# Designing a minibinder against a Bifidobacterium LysR-type regulator

The binder covers a patch of strands and loops, bordered by helix, on a LysR-type transcriptional regulator from Bifidobacterium. This surface mixes proline, methionine and tyrosine side chains with polar groups available for hydrogen bonding.

Target sequence: MDLHTLRNFLAVAQEGGISAAADVLRISQPALSRQMRDLEKELDTTLFIRGNRSRMTELTAEGMVFQRRAREIVELADRAYAEMHQGDTIEGTVHIAAAQTVAMRTVGRAAGRVRTRHPGITFDLYDGYGPDNTERLANGLADFAILVQPVDMSRFDYLPLPEHDVAGVLMPEDDPLTRYDAISADMLRNLPLFIAKGSAQRHDFAGWLPADAQSAPNIVGTMNLAYNVSCFVKEGCGYALGLAGLVDASEGSGLAFRPLEPPSYTNLCIAWRSGRTLTAASQAFLDELRNVIAQE

Starting binder, 80 residues: SEILRRLERLYRMRFEEGDIRGFFFEAKQAFNELEPRIFKSEDPEDKEIWKLIAQFMYAAYNGDREKAEEYLDKLRERLG

In silico complex, binder last:
Amino acid sequence: MDLHTLRNFLAVAQEGGISAAADVLRISQPALSRQMRDLEKELDTTLFIRGNRSRMTELTAEGMVFQRRAREIVELADRAYAEMHQGDTIEGTVHIAAAQTVAMRTVGRAAGRVRTRHPGITFDLYDGYGPDNTERLANGLADFAILVQPVDMSRFDYLPLPEHDVAGVLMPEDDPLTRYDAISADMLRNLPLFIAKGSAQRHDFAGWLPADAQSAPNIVGTMNLAYNVSCFVKEGCGYALGLAGLVDASEGSGLAFRPLEPPSYTNLCIAWRSGRTLTAASQAFLDELRNVIAQE
Amino acid sequence: SEILRRLERLYRMRFEEGDIRGFFFEAKQAFNELEPRIFKSEDPEDKEIWKLIAQFMYAAYNGDREKAEEYLDKLRERLG
């Protein structure tokens, strides 16, 4: 097992198949396929699920475990090489996992600044559900995650982000509830409401949603993407419990947004694994992010 | 200490009184007030105290009474 084979394995996993990976790697499909079979033979393990007639390649459970380890091995090798050639240029990909949030504005500003200084730094953004983002961070598939505070400091170090997500209700622009400056849960009694998956059990909305059924909104759906649910709200399917600033709710947009009463904020941070040395690219990004936050 | 009394109130709201809605509201308020003051401190002892506070909050948010009490006891030793 060598680094070349591990890099090719990761490319097959990322591209979702032998053909696409072979194109990116500029090698023949038969050569890549043989390398993958030789890897599986060496490990005495099946890493890829063979589709019935599909050329699409999915990882087995063992393949997913190996993907995480192969990524760690390759990243460590790249770090060792960079340390021997530490010069004027920093390169590499910074992997960030996050839910949709206005806090990404500060992260984006830092990314723009770090790319001006180090054009070789690239970014891979994963838009995920909170628990999935935490798992990606813990397993090394992400370098950073944007997480809701409090975070588990036995596992993660963090930096507070200056933005707060402001919870509120998305509604059609001409809805009668737009006459109020803020929306209480009682105002939505028996009205159709979309909520984020797990919102009733999540601490970010627990103080607003009523406990008794007679005061509760009528939950008609769940979602995890603000734009997608906004299309349902525009068509009169109901209200959506969401976050300020994720969709256009200005005059003429067809939508309006009103914060909750009582107010509900979500504190956010960017987090990384405790006790792990960041890559040079990740460290440069984090340093620039600290500078951006200090200027706020 | 005022910090300890506030954390003890949060513990009681969460685990003894069953005031879940009140707990989450008050816990967010406490976090918002405490983090900027302590996190900006350059005192290493404040950093250790903050780690204990954050772990208490994390445990209490998740309903882990045993862990929440464990960290609250450590805070009593440091702040009492």

Binder helix 2 sets Phe31 against target Gln149 and Pro150, while Glu35 hydrogen-bonds to target Gln149 and Tyr158. Helix 3 lies along the target loop from Pro150 to Met153.

Every structure and binding outcome described here is computed rather than measured. Each variant changes the binder and is compared with the reference, the best design so far, which is initially the starting binder.

## 1. Positions 28, 35, 61 and 80

With p.Lys28Asn, p.Glu35Ser, p.Tyr61Phe and p.Gly80Arg, predicted binding is greatly reduced. In the reference, Lys28 hydrogen-bonds to the backbone of target Tyr265, Tyr61 rests on target Pro150, and Gly80 has no lasting contact. The variant cannot be placed reliably, so its contacts are unknown. The shorter Asn28 and Ser35 may fail to reach the old partners.

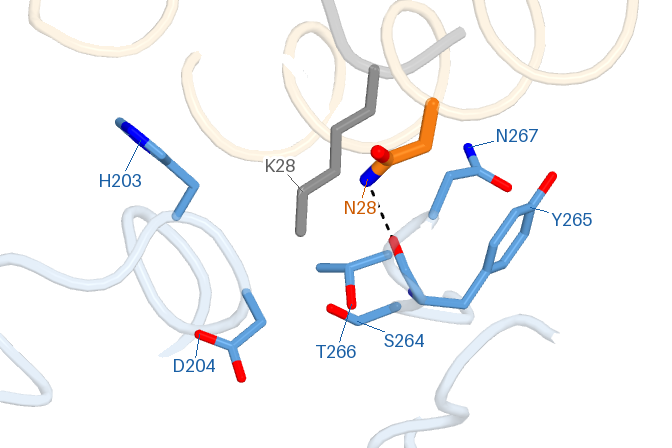
The p.Lys28Asn change near target Ser264, Tyr265 and Asn267, with the old side chain gray, the new one orange and target residues blue. In every panel, a dashed line is a polar contact in that particular model; a bond that most other predictions lack is treated as absent in the text.

## 2. Positions 24 and 61

The pair p.Phe24Leu and p.Tyr61Asp leaves predicted binding essentially unchanged, and the reference stays. Leu24 keeps contact with target Ala206 but loses target His203. Asp61 leaves target Pro150 and only grazes target His203. Neither aromatic ring seems essential here.

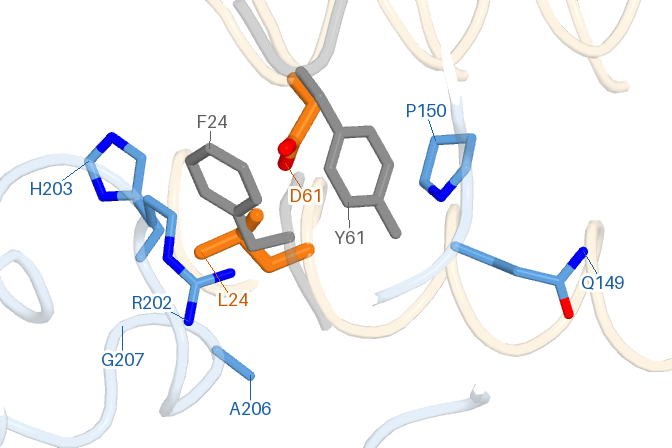
The p.Phe24Leu and p.Tyr61Asp changes with target Pro150, His203 and Ala206.

## 3. Positions 24, 25, 28 and 31

The variant carrying p.Phe24Gln, p.Phe25Leu, p.Lys28Glu and p.Phe31Ala ranks far lower. No dependable binding geometry emerges. Possible causes include losing the rings of Phe24 and Phe31, which cover target His203 and Pro150 respectively, and replacing the Lys28 hydrogen-bond donor with an acceptor. Phe25 has no stable contact to lose.

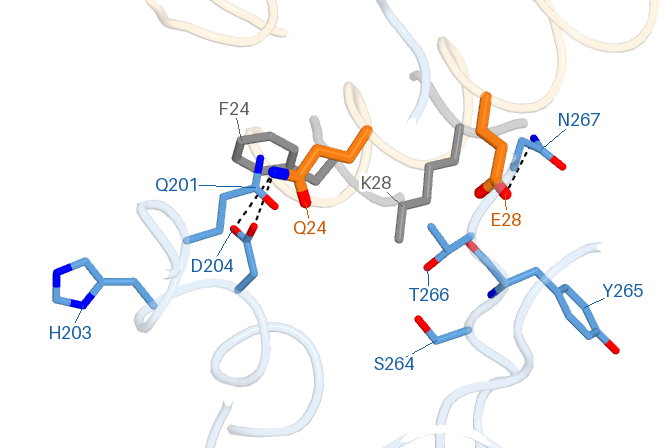
The p.Phe24Gln and p.Lys28Glu changes with target His203 and Tyr265.

## 4. Positions 31, 58 and 61

Predicted affinity is lower with p.Phe31Tyr, p.Tyr58His and p.Tyr61Ile. All three positions keep their partners, and new hydrogen bonds join Tyr31 to target Gln149 and Lys28 to target Ser264. However, Glu35 stops packing against target Tyr158 and Pro160. That loss, or the smaller side chains over target Pro150, may outweigh the added bonds.

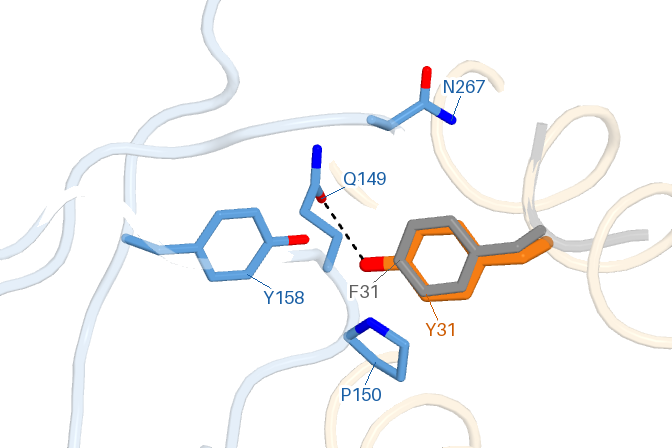
The p.Phe31Tyr change with target Gln149, Pro150 and Tyr158.

## 5. Positions 28, 35, 54 and 61

A design with p.Lys28Met, p.Glu35Leu, p.Ala54Tyr and p.Tyr61His is predicted to bind much worse. Met28 touches target Tyr265 without the old hydrogen bond, Leu35 has no consistent partner, and His61 stays on target Pro150. Tyr54 spreads across the target loop and bonds to target Gln149, but neighbouring Gln55 loses its hold on target Asp152 and Met153. The bulky ring may gain its contacts at its neighbours' expense.

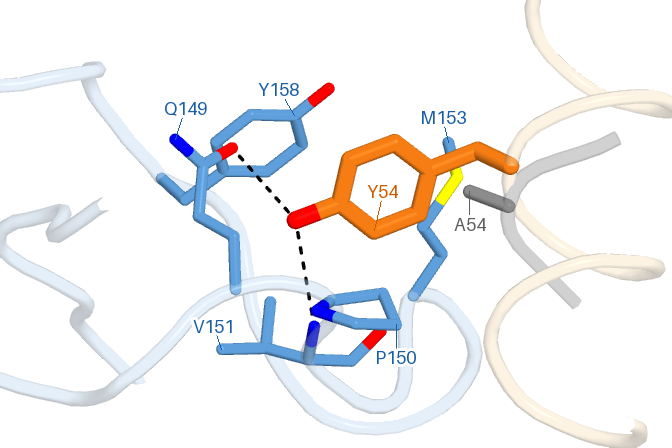
The p.Ala54Tyr change with target Gln149, Val151, Met153 and Tyr158.

## 6. Positions 21 and 35

Together, p.Arg21Trp and p.Glu35Val sharply reduce predicted binding. Position 21 trades target Gly207 for target His203, Ala206 and Ala211, and Phe25 picks up target Trp208 and Pro262. Val35 cannot make the glutamate's hydrogen bonds, Gln55 loses its own, and Phe39 leaves target Tyr158. Extra nonpolar contact at one end apparently fails to compensate.

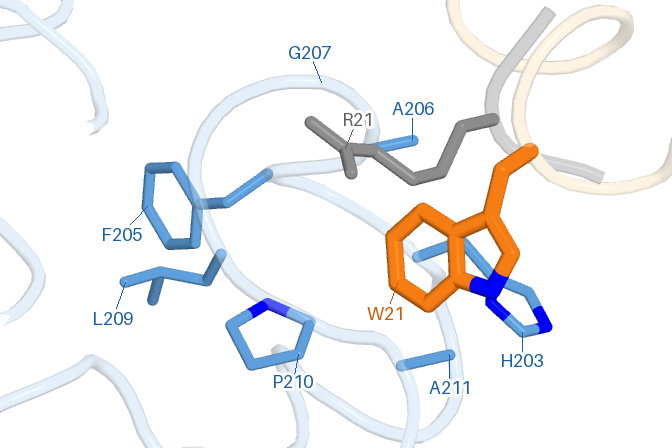
The p.Arg21Trp change with target His203, Ala206, Gly207 and Ala211.

## 7. Positions 31 and 35

With p.Phe31Val and p.Glu35Arg, the design ranks far lower. Its placement on the target is uncertain. Both original residues meet target Gln149, so shrinking one while lengthening the other and reversing its charge plausibly spoils that fit.

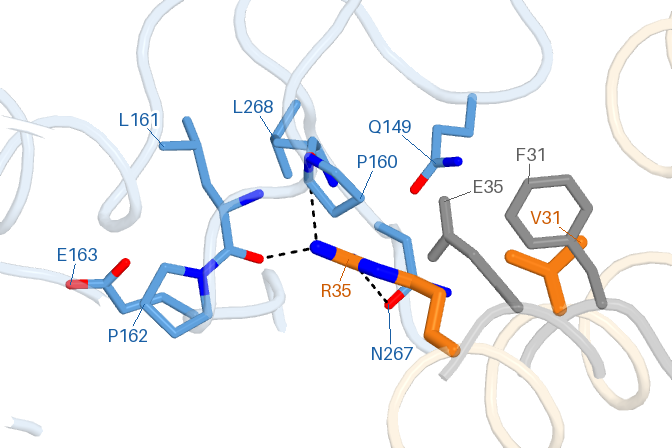
The p.Glu35Arg and p.Phe31Val changes with target Gln149, Pro160 and Asn267.

## 8. Positions 32 and 54

Predicted affinity is about the same after p.Asn32Gln and p.Ala54Val, and neither is kept. Gln32 retains the hydrogen bond to target Asn267 and adds one to target Tyr265. Val54 sits on target Met153 as alanine does, and Ile20 gains target Gly207. The added contacts bring no evident benefit.

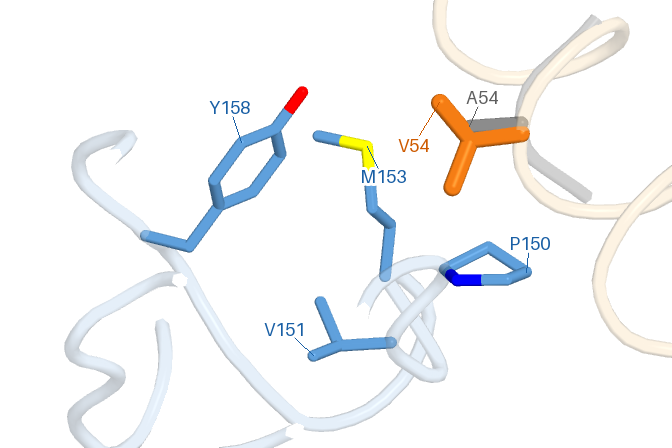
The p.Ala54Val change with target Pro150, Val151 and Met153.

## 9. Positions 35, 39, 54 and 55

Combining p.Glu35Ala, p.Phe39His, p.Ala54Gly and p.Gln55Asn gives much lower predicted affinity. Ala35 loses the glutamate's contacts, and His39 only brushes target Pro160, whereas Phe39 covers both it and target Tyr158. Gly54 gives up packing on target Met153, while Asn55 holds that residue but loses target Asp152. New contacts from Arg21 to target Leu209 and Phe25 to target Pro262 seem insufficient to offset these losses.

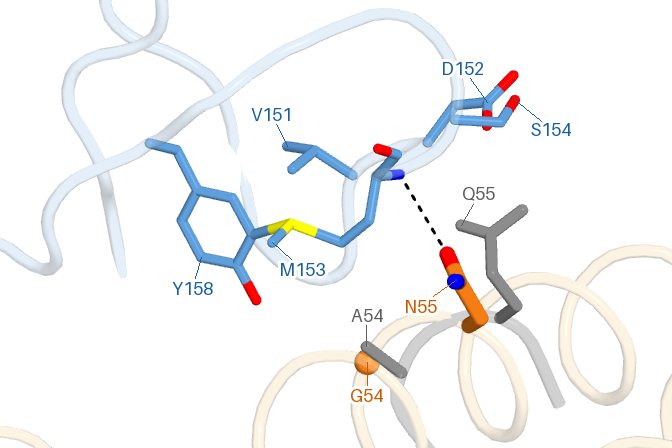
The p.Gln55Asn and p.Ala54Gly changes with target Asp152, Met153 and Tyr158.

## 10. Positions 28, 35, 39 and 57

The changes p.Lys28Gln, p.Glu35Gln, p.Phe39Val and p.Met57Tyr greatly reduce predicted binding. Gln28 keeps the backbone bond to target Tyr265 and adds target Ser264, and Tyr57 remains on target Pro150. Gln35 still bonds to target Gln149 and reaches the backbone of target Leu161, but neither it nor Val39 engages target Tyr158. This may be costly, as may the separation of Phe31 from target Pro150 and Ala54 from target Met153.

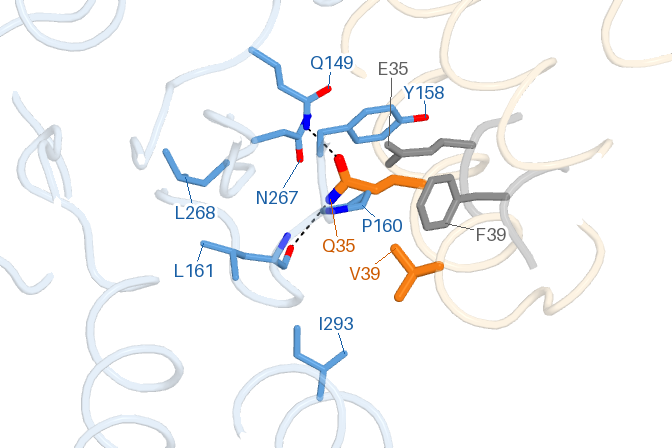
The p.Glu35Gln and p.Phe39Val changes with target Gln149, Tyr158 and Pro160.

## 11. Positions 54 and 55

With p.Ala54Gly and p.Gln55Asn, predicted binding is improved, and this variant becomes the reference. Gly54 only skims the target loop. Asn55 gives up target Asp152 but hydrogen-bonds to the backbone of target Ser154 as well as Met153. The smaller pair may let the helix fit this loop better. Variant 9 contains the same pair, which points to its changes at 35, 39 or both as the source of its decline.

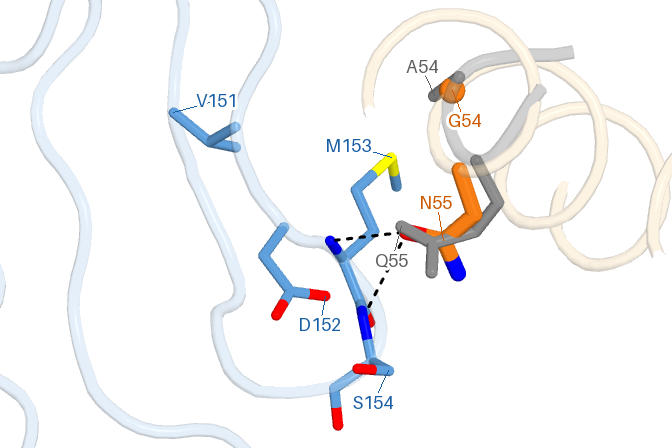
The p.Gln55Asn and p.Ala54Gly changes with target Asp152, Met153 and Ser154.

## 12. Positions 25, 33 and 57

Adding p.Phe25Ala, p.Glu33Asp and p.Met57Phe yields a design that ranks higher, and all three carry forward. Positions 25 and 33 have no persistent target contact before or after. Phe57 replaces methionine against target Pro150. Aromatic faces often pair well with proline rings, but the contacts do not establish which change helps, and variant 10 fares poorly with tyrosine here among other changes.

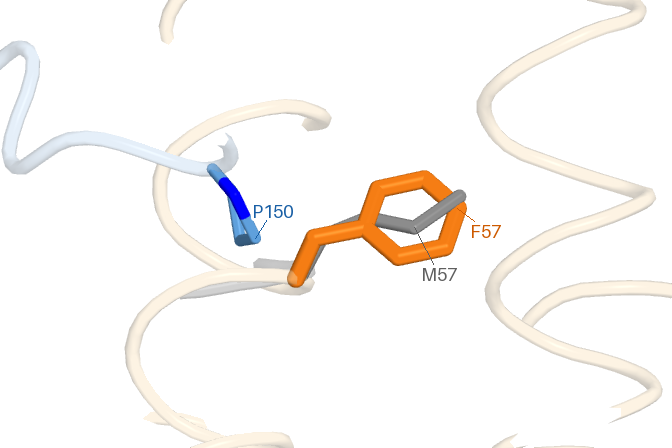
The p.Met57Phe change with target Pro150.

## 13. Positions 38, 39, 41 and 73

The variant with p.Ile38Tyr, p.Phe39Asn, p.Ser41Glu and p.Asp73Arg is predicted to bind better and becomes the reference. Asn39 gives up the packing on target Tyr158 and Pro160, while Lys40 now lies against target Tyr158. Position 41, previously unengaged, forms a salt bridge with target Arg290, and Lys47 forms another with target Asp157. These charge pairs may outweigh both the missing ring and the lost bond from Asn55 to target Ser154. Positions 38 and 73 still lack stable target contacts.

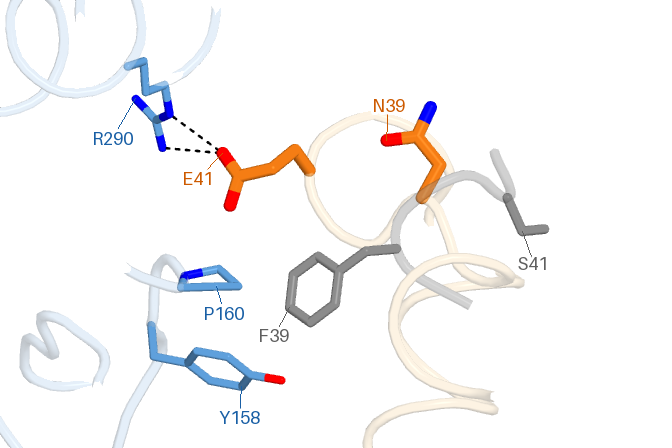
The p.Phe39Asn and p.Ser41Glu changes with target Tyr158, Pro160 and Arg290.

## 14. Positions 47, 55 and 61

After p.Lys47His, p.Asn55Arg and p.Tyr61Asn, predicted affinity is far lower. His47 loses the salt bridge to target Asp157, and the one from Glu41 to target Arg290 also disappears. Arg55 preserves the contacts with target Met153, while Asn61 keeps target Pro150 but loses target His203. Lys40 and Lys51 shed packing contacts, although Asn39 gains a bond to target Tyr158. The result is consistent with the salt bridges mattering, without isolating them.

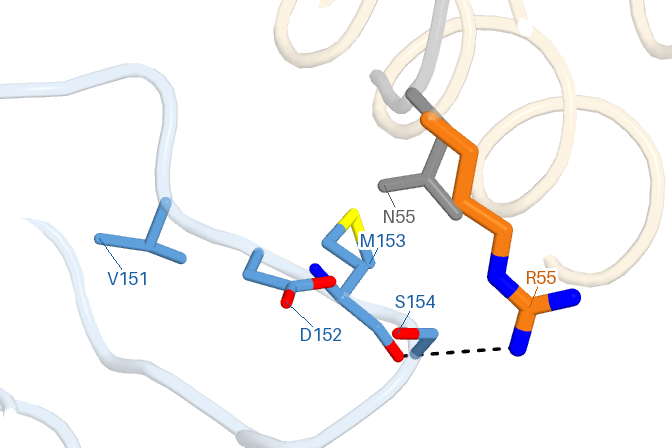
The p.Asn55Arg change with target Asp152, Met153 and Ser154.

## 15. Positions 21, 35 and 40

Introducing p.Arg21Ile, p.Glu35Leu and p.Lys40Tyr strongly reduces predicted binding. Ile21 touches target Gly207 but lacks the arginine's hydrogen bond to its backbone. Leu35 rests on target Pro160 instead of bonding to target Gln149 and Tyr158. Tyr40 keeps the backbone bond to target Tyr158 but loses the packing. The missing hydrogen bonds are a likely cause, despite a new one from Lys28 to target Ser264.

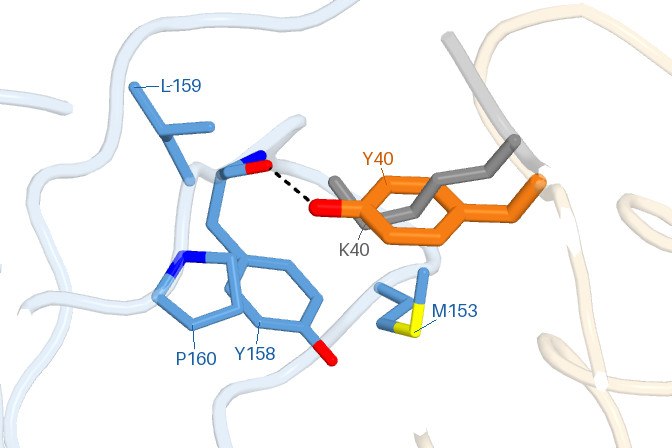
The p.Lys40Tyr change with target Tyr158, Leu159 and Pro160.

## The final design

Variant 13 is the best overall and is predicted to bind far better than the start. It carries p.Phe25Ala, p.Glu33Asp, p.Ile38Tyr, p.Phe39Asn, p.Ser41Glu, p.Ala54Gly, p.Gln55Asn, p.Met57Phe and p.Asp73Arg, and its interface is modelled with confidence.

Final sequence: SEILRRLERLYRMRFEEGDIRGFFAEAKQAFNDLEPRYNKEEDPEDKEIWKLIGNFFYAAYNGDREKAEEYLRKLRERLG

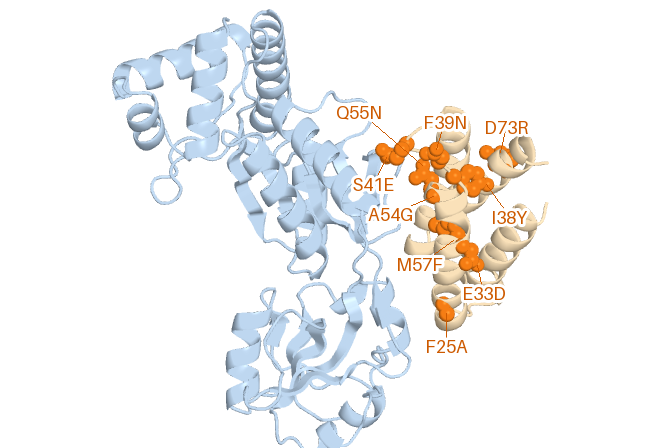
The whole final complex, with the target pale blue, the binder pale orange and side chains that differ from the start as orange spheres.

## What this target wants from a binder

The predictions favor glutamate at binder position 35, hydrogen-bonded to target Gln149 and Tyr158. Every variant replacing it ranks far lower, even with glutamine, though none changes it alone. On the same helix, the best design uses Arg21, Lys28 and Asn32 as hydrogen-bond partners for target Gly207, Tyr265 and Asn267.

Around target Pro150, the favored arrangement has aromatic rings at binder positions 31, 57 and 58, while the ring at 61 appears more dispensable. Beside target Met153, it has Trp50 and Lys51 for packing and the compact Gly54 and Asn55 pair. An acid at 41 and a base at 47 complement target Arg290 and Asp157, and in that setting position 39 needs no ring.

The predictions argue against trading this polar network for hydrophobic bulk, stripping several rings at once, or breaking the charge pairs. Added contacts alone do not reliably improve predicted binding.